Mutating a minibinder against UPF0342 protein DSY2926

The target is UPF0342 protein DSY2926 from Desulfitobacterium hafniense.

Target sequence: MSIYETAQQLAQQIKESDEYRDFIVAKELMKADEGHYKMIRDFQMKQFEIQQAQLFQLDISQGKQQELERLYSLLSLNPAAREYLEAEFRISRMINDVQKIIGEAIIDVLPLGFEDNDQPQILA

Starting binder: MKKKLDSDQLMYLANMALRMINEGEDPEEGLHVLKSVYKVLKKSDDKDAKALAAVVALDLIEVEKR

Predicted structure:
């Protein structure tokens, strides 16, 4: 079996997983609830902004952090919204675990400039 | 007190950065985020983080081909 046939089988197994099905069901339920759908999008945008600030070691305003926590608390009161967030986490973790396996296989075939002591050279 | 980002959060940022690059809304910001995620993952002593750094390196290579 070729590496490409194996990759196609992996993709199919992902689509057959409980994580995939749970997320698709939860996503469709959230699309039908425009109010909570918008609140999930607001939560995700605020989460991204905060995590990006952490990545760059910038200060995070207390107001932004408090608003993120408030949005999460409100979403958690709705069972469908809570399930959406949990299902998203589970499928994301599964995908990350698959990526770790692939990453271990490719780490030694990266181009020069990605060695342990080097940083990638990215042309402007 | 600042909390460090774990590998799940770093890969979330990398995925969002790739969407910014691919959808064209802010590709320069997306590239900056993606490079920063790579640097953080690569510097980690954690074997799993280094494996994920290799995946992000492939993303950076593909973006640079464009």
């Amino acid at each position: 079996m070729s590496i490409y046939e194996t990759a196609q089988q992996l993709a199919q197994q992902i689509k057959e997983s409980d994580e995939y099905r749970d997320f698709i069901v939860a996503k469709e339920l959230m699309k039908a609830d425009e109010g909570h759908y918008k609140m999930i999008r607001d939560f995700q945008m605020k989460q991204f902004e905060i995590q990006q600030a952490q990545l760059f070691q910038l200060d995070i305003s207390q107001g932004k952090q408090q608003e993120l926590e408030r949005l999460y608390s409100l979403l958690s009161l709705n069972p469908a919204a809570r399930e959406y967030l949990e299902a998203e986490f589970r499928i994301s973790r599964m995908i990350n675990d698959v990526q770790k396996i692939i990453g271990e296989a490719i780490i030694d075939v990266l181009p020069l400039g990605f060695e342990d002591n080097d940083q990638p050279q990215i042309l402007a | 007190m600042k909390k460090k980002l774990d590998s799940d959060q770093l890969m979330y940022l990398a995925n969002m950065a790739l969407r910014m690059i691919n959808e064209g809304e802010d590709p320069e910001e997306g590239l900056h985020v993606l490079k920063s995620v790579y640097k953080v993952l690569k510097k980690s002593d954690d074997k799993d983080a280094k494996a994920l750094a290799a995946v992000v390196a492939l993303d950076l290579i593909e973006v640079e081909k464009r």

Every structure and binding outcome here is a computational prediction, not a measurement.

Mutant 1. The binder gets Y12→R and S36→K. Y12 in helix 1 rests against target Q51, and S36 in helix 2 against target L55 and F56. With both introduced, predicted affinity rises, and this becomes the baseline. R12 forms a salt bridge with target E88, while K36 keeps serine's partners. The new charge pair is a plausible cause, though lysine's longer chain may also cover the hydrophobic pair better.

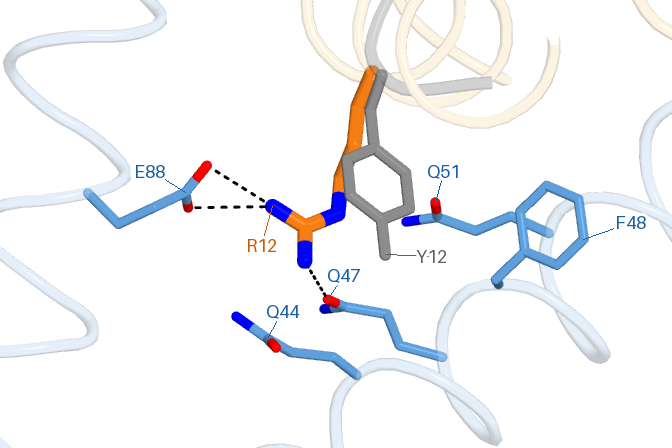
Y12→R near target Q51 and E88, with the old side chain gray, the new one orange and target residues blue. Only one of the repeated predictions is pictured each time, with dashes for its possible hydrogen bonds; the text goes by what most predictions agree on, which may be fewer bonds.

Mutant 2. Next are L5→F and K35→M. L5, in the binder's opening loop, lies against target Q51, Q54 and L55, while K35 in helix 2 grazes target Q121. The pair is likely a setback for binding, so the baseline stays. F5 misses Q51, M35 has no stable partner, and binder V37 loses target L55. A rigid ring may fit this spot less well than leucine.

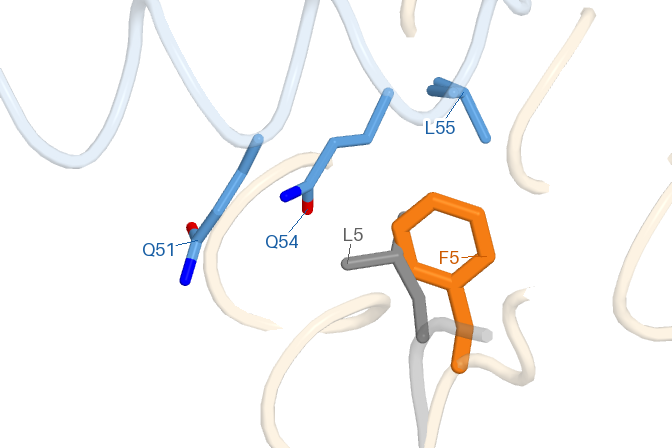
L5→F with target Q51, Q54 and L55.

Mutant 3. H32→A and L60→I alter residues that each touch a target phenylalanine: F56 from helix 2 and F114 from helix 3, respectively. Put simply, the binder is predicted to stick about as before, and neither mutation is kept. A32 only brushes F56 and I60 lets go of F114. Both contacts may be dispensable, or a new salt bridge from binder D8 to target K100 may compensate.

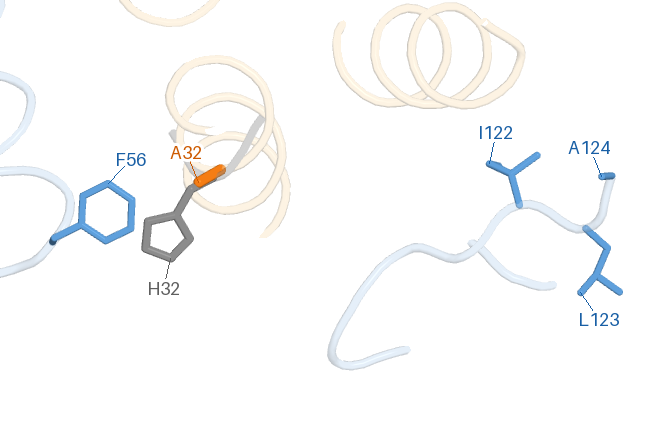
H32→A with target F56, I122, L123 and A124.

Mutant 4. This one combines V37→I and L60→E. V37 in helix 2 touches target L55, and L60 touches target F114. The calculations indicate that the pair disfavors complex formation, so it is dropped. Both new residues keep those partners, but binder L13 loses target Q52 and binder A54 loses target G103. A carboxylate may be a poor neighbor for F114, or the extra bulk at 37 may nudge the helices.

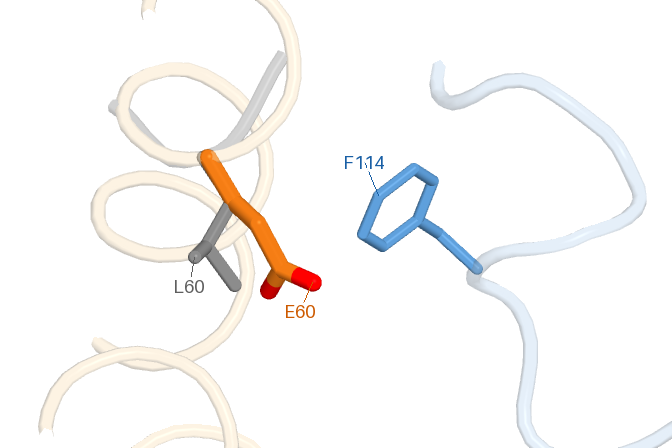
L60→E beside target F114.

Mutant 5. The mutations are D8→K and A54→P. D8 in helix 1 has a salt bridge with target R93, and A54 in helix 3 sits on target G103, I106 and I107. Against the baseline, predicted binding is equivalent, and the baseline stands. K8 trades the bridge for contact with target F89, and P54 adds target L110. Proline usually strains a helix, but its compact nonpolar ring may suit this patch enough to offset that.

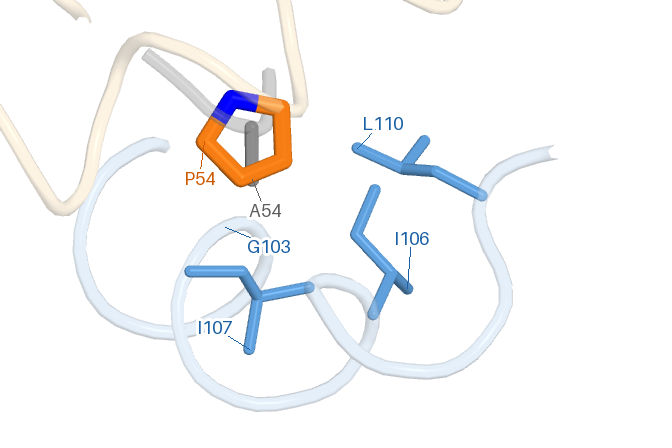
A54→P with target G103, I106, I107 and L110.

Mutant 6. Here we have Q9→L and K42→N. Q9 in helix 1 skims target Q51, and K42 in helix 2 skims target F114 and E115. With these in place, modelled affinity falls, and both are discarded. L9 settles against Q51 and N42 grazes target N117, but binder L5 loses all three partners. That loss, or removing a positive charge near the target's acidic tail, could be responsible.

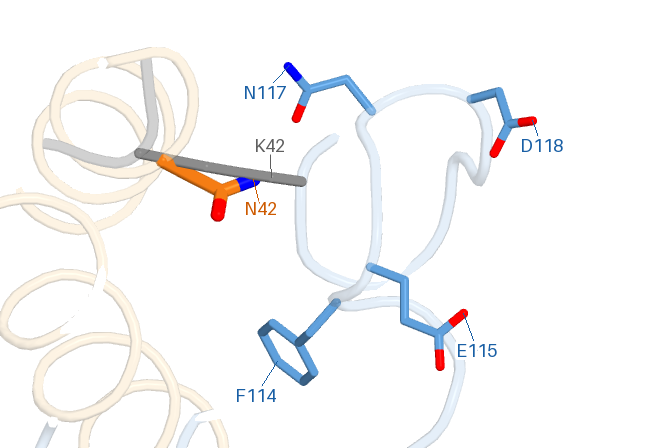
K42→N with target F114, E115, N117 and D118.

Mutant 7. This mutant carries L13→R and K50→L. L13 in helix 1 nestles among target F48, Q51, Q52 and L55, whereas K50 in helix 3 hardly reaches target I107. The combination is likely a major setback for binding and is not kept. The model cannot place the binder with confidence, so there are no new contacts to read. I suspect the long, charged arginine in a largely hydrophobic site, though it is not tested alone.

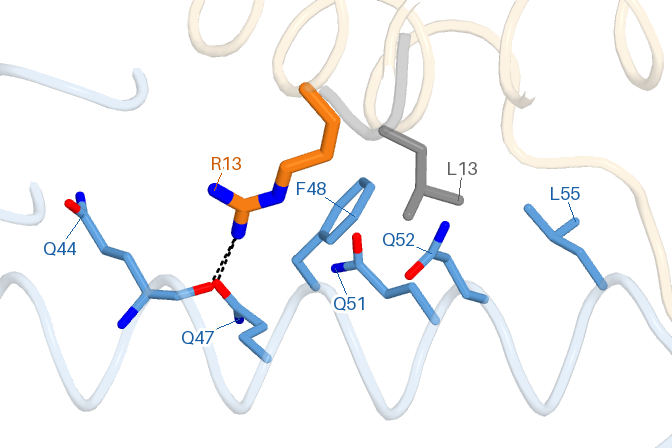
L13→R with target F48, Q51, Q52 and L55.

Mutant 8. Both L52→V and L58→Y are in helix 3. L52 touches target Q99 and K100, and L58 touches target I106 and L110. In short, the predicted grip is about the same, so the baseline is unchanged. V52 loses Q99, while Y58 keeps leucine's partners, adds target P111 and hydrogen bonds to the backbone of target V109. Gain and loss may simply cancel.

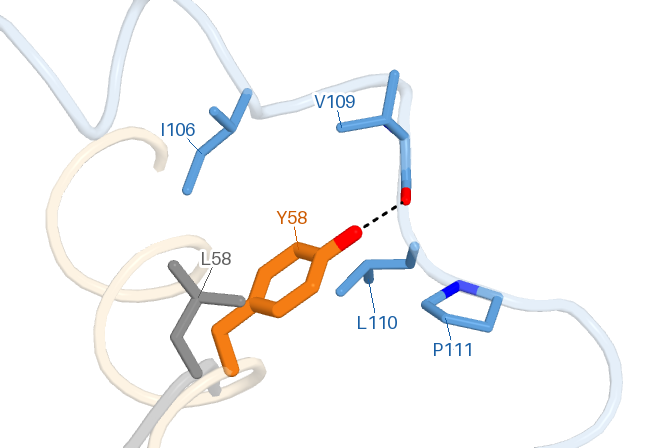
L58→Y with target I106, V109, L110 and P111.

Mutant 9. K4→I and L5→R change the opening loop, where K4 has no stable partner and L5 covers target Q51, Q54 and L55. The calculations say the pair works against complex formation, and it is set aside. Neither new residue holds on to the target, and binder L13, H32 and K36 each lose a contact. As with F5, replacing leucine seems to unsettle the packing around target L55.

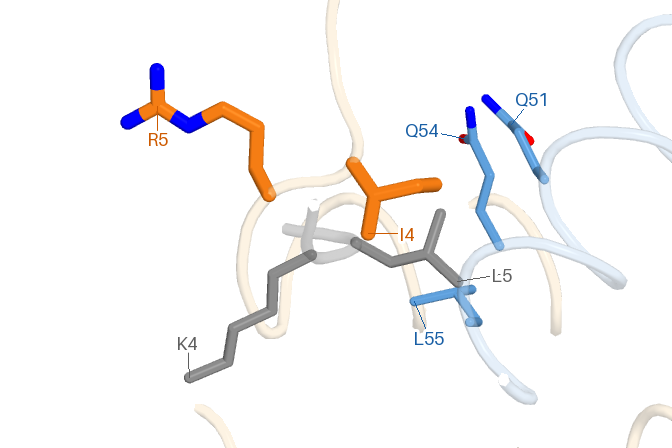
L5→R and K4→I, with target Q51, Q54 and L55.

Mutant 10. Now take H32→M and A54→S. H32 leans on target F56, and A54 on target G103, I106 and I107. Predicted binding comes out level with the baseline, which is retained. M32 still touches F56. S54 hydrogen bonds to the G103 backbone and contacts I106, I107 and target L110. Position 32 looks permissive, and serine is presumably small enough to fit where alanine does.

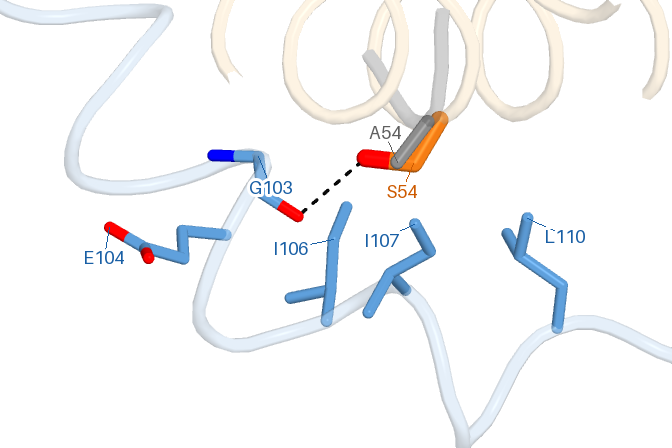
A54→S with target G103, I106, I107 and L110.

Mutant 11. L13→Y and I61→Y introduce two tyrosines. L13 contacts target F48, Q51, Q52 and L55, and I61 in helix 3 contacts target P111 and F114. Predicted affinity falls sharply, and neither is carried forward. The binder shifts on the target: Y13 touches target Q47, F48 and Q51, Y61 moves to target I122, and binder M16 loses F48. Either ring may be too bulky for its site.

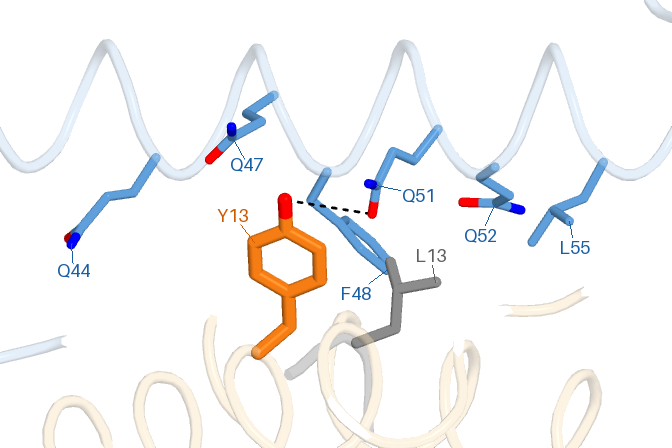
L13→Y with target Q47, F48, Q51, Q52 and L55.

Mutant 12. The pair is Y38→I and A54→K. Y38 in helix 2 lies against target F114, and A54 against target G103, I106 and I107. This is likely a step back for binding, so the baseline holds. I38 makes no lasting contact. K54 hydrogen bonds to the I107 backbone and touches target L110, but leaves G103 and I106. Lysine is probably too long for a spot that accepts alanine, serine and proline, and losing the Y38 ring may also cost.

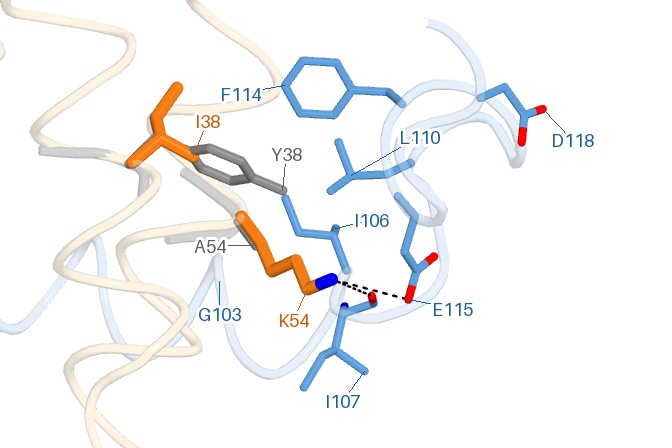
A54→K and Y38→I, with target G103, I106, I107 and F114.

Mutant 13. This time it is K36→P and L52→R. K36 covers target L55 and F56, and L52 meets target Q99 and K100. Put simply, the binder is expected to stick less tightly, and the pair is dropped. P36 keeps both partners, but binder L13 and E29 lose target Q52. R52 hydrogen bonds to the backbone of target N96 while bringing its positive charge close to K100. Repulsion there, or proline distorting helix 2, could explain the result.

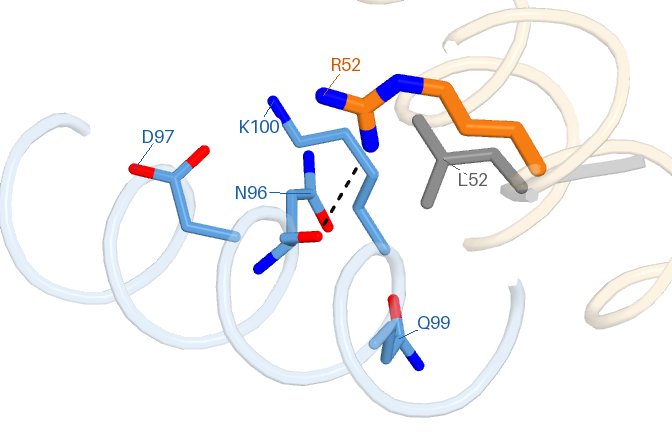
L52→R with target N96, D97, Q99 and K100.

Mutant 14. The binder takes G30→N and V55→I. G30 in helix 2 has no stable target contact, and V55 in helix 3 touches target Q99. The calculations indicate that the pair favors complex formation, making this the new baseline. I55 reaches target I102 and G103 as well as Q99, while N30 just brushes target F48. Binder R12 gains a hydrogen bond to target S92, and binder D8 pairs with target K100. Isoleucine's extra carbon plausibly fills a gap, though replacing glycine may also steady helix 2.

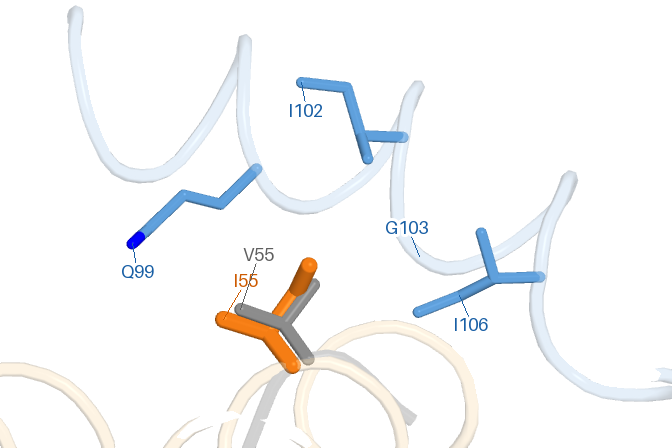
V55→I with target Q99, I102, G103 and I106.

Mutant 15. R12→Y restores the original tyrosine, alongside N30→L. R12 has a salt bridge with target E88 and a hydrogen bond to target S92, and N30 grazes target F48. Relative to the new baseline, predicted binding is worse, so R12 and N30 stay. L30 packs against F48, but Y12 only skims its neighbors, and binder D48 loses its bridge to target K100. Read with mutant 1, this suggests arginine's charge matters, though neither comparison isolates it.

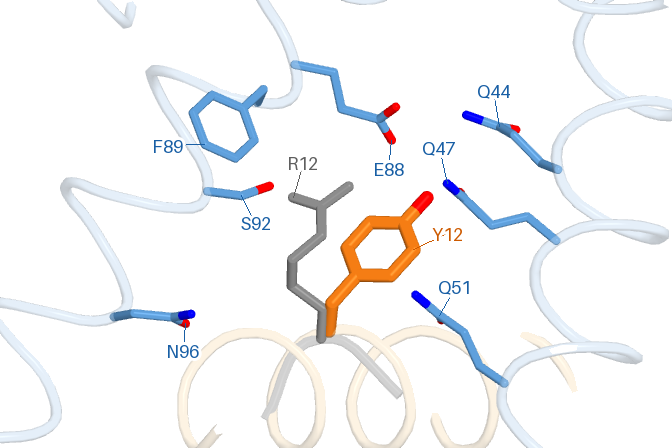
R12→Y with target Q44, Q47, Q51, E88 and S92.

Mutant 16. Y38→D and A51→E add two acids. Y38 rests on target F114 and hydrogen bonds to its backbone, and A51 in helix 3 sits against target K100, G103 and E104. Computed affinity goes down, and the mutant is discarded. D38 loses touch with the target, as I38 does, suggesting that the ring's reach matters. E51 keeps alanine's partners but forms no salt bridge with K100, and may be uncomfortable beside E104.

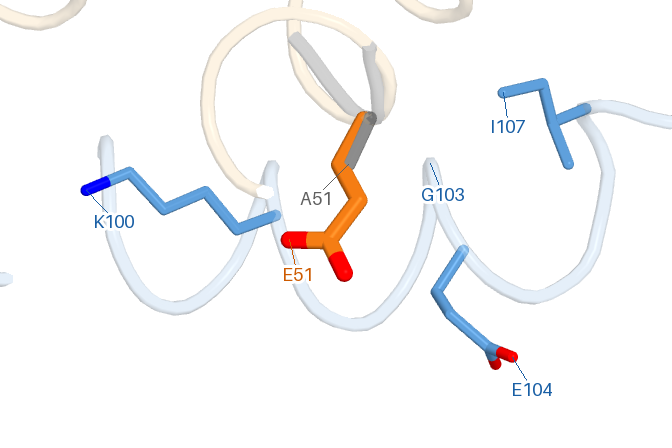
A51→E with target K100, G103, E104 and I107.

Mutant 17. L13→Q and M20→V both change helix 1. L13 touches target F48, Q51, Q52 and L55, and M20 also touches F48. The pair is likely a setback for binding, leaving the baseline in place. Q13 keeps only Q51, V20 falls short of the target, and binder L5 loses its partners. New hydrogen bonds from binder N15 to target N96 and Q99 apparently cannot replace the lost hydrophobic packing.

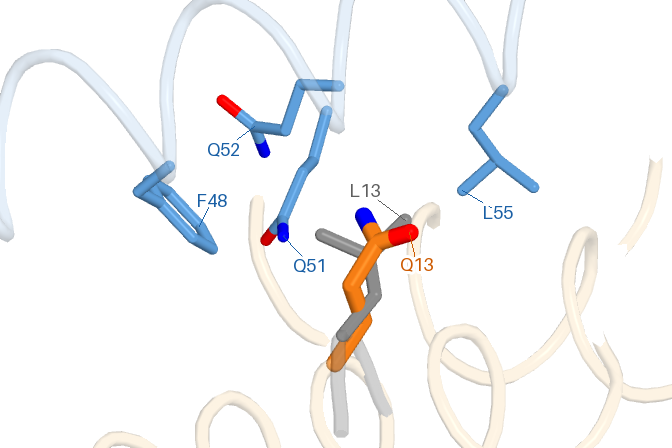
L13→Q with target F48, Q51, Q52 and L55.

Mutant 18. The mutations are L13→E and N30→Y. L13 has the same four partners, and N30 lightly touches target F48. In plain terms, the binder is predicted to hold on less tightly, and neither is adopted. Y30 lies against F48. E13 keeps F48 and Q51 and hydrogen bonds to the Q52 backbone, but loses L55, while binder R12 loses target E88 and S92. A charge probably suits site 13 poorly, although the tyrosine may share the blame.

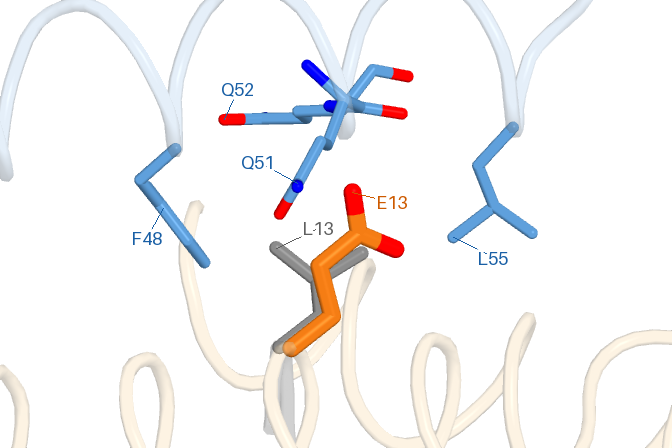
L13→E with target F48, Q51, Q52 and L55.

The best design overall is mutant 14, which carries Y12→R, G30→N, S36→K and V55→I. It is predicted to bind better than the start, with a confidently modelled interface.

Final binder: MKKKLDSDQLMRLANMALRMINEGEDPEENLHVLKKVYKVLKKSDDKDAKALAAIVALDLIEVEKR

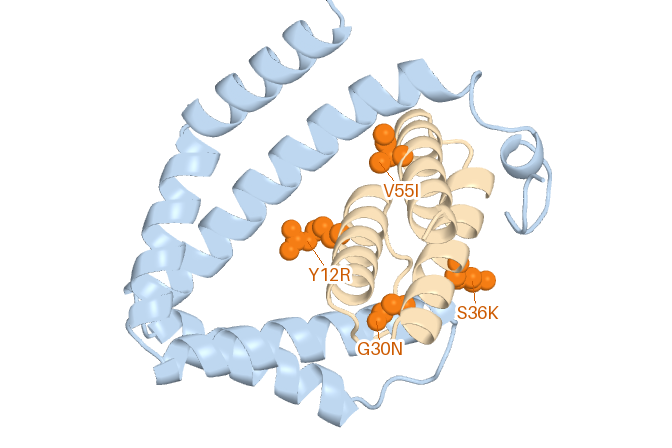
The whole final complex, with the target pale blue, the binder pale orange and side chains that differ from the start as orange spheres.

So what does this target want? Since every mutant changes two residues, preferences at single positions are inferences. Around target F48, Q51, Q52 and L55, the predictions favor leucine at binder positions 5 and 13, with M16 and M20 covering F48 and K36 lying over L55 and F56. Beside that patch, they favor arginine at 12 to reach target E88 and S92.

Along target Q99 to F114, they favor small residues at binder positions 51 and 54, isoleucine at 55, and nonpolar chains at 52, 58 and 61, with tyrosine also tolerated at 58. Y38 holds target F114, and binder D8 and D48 pair with target K100. Position 32 appears flexible.

The predictions argue most strongly against charged, polar or bulky replacements for binder L13. It also looks best to avoid replacing L5 or Y38, putting a long charged chain at 54, an acid at 51 or 60, or proline at 36, and bringing a positive charge up to target K100 from position 52.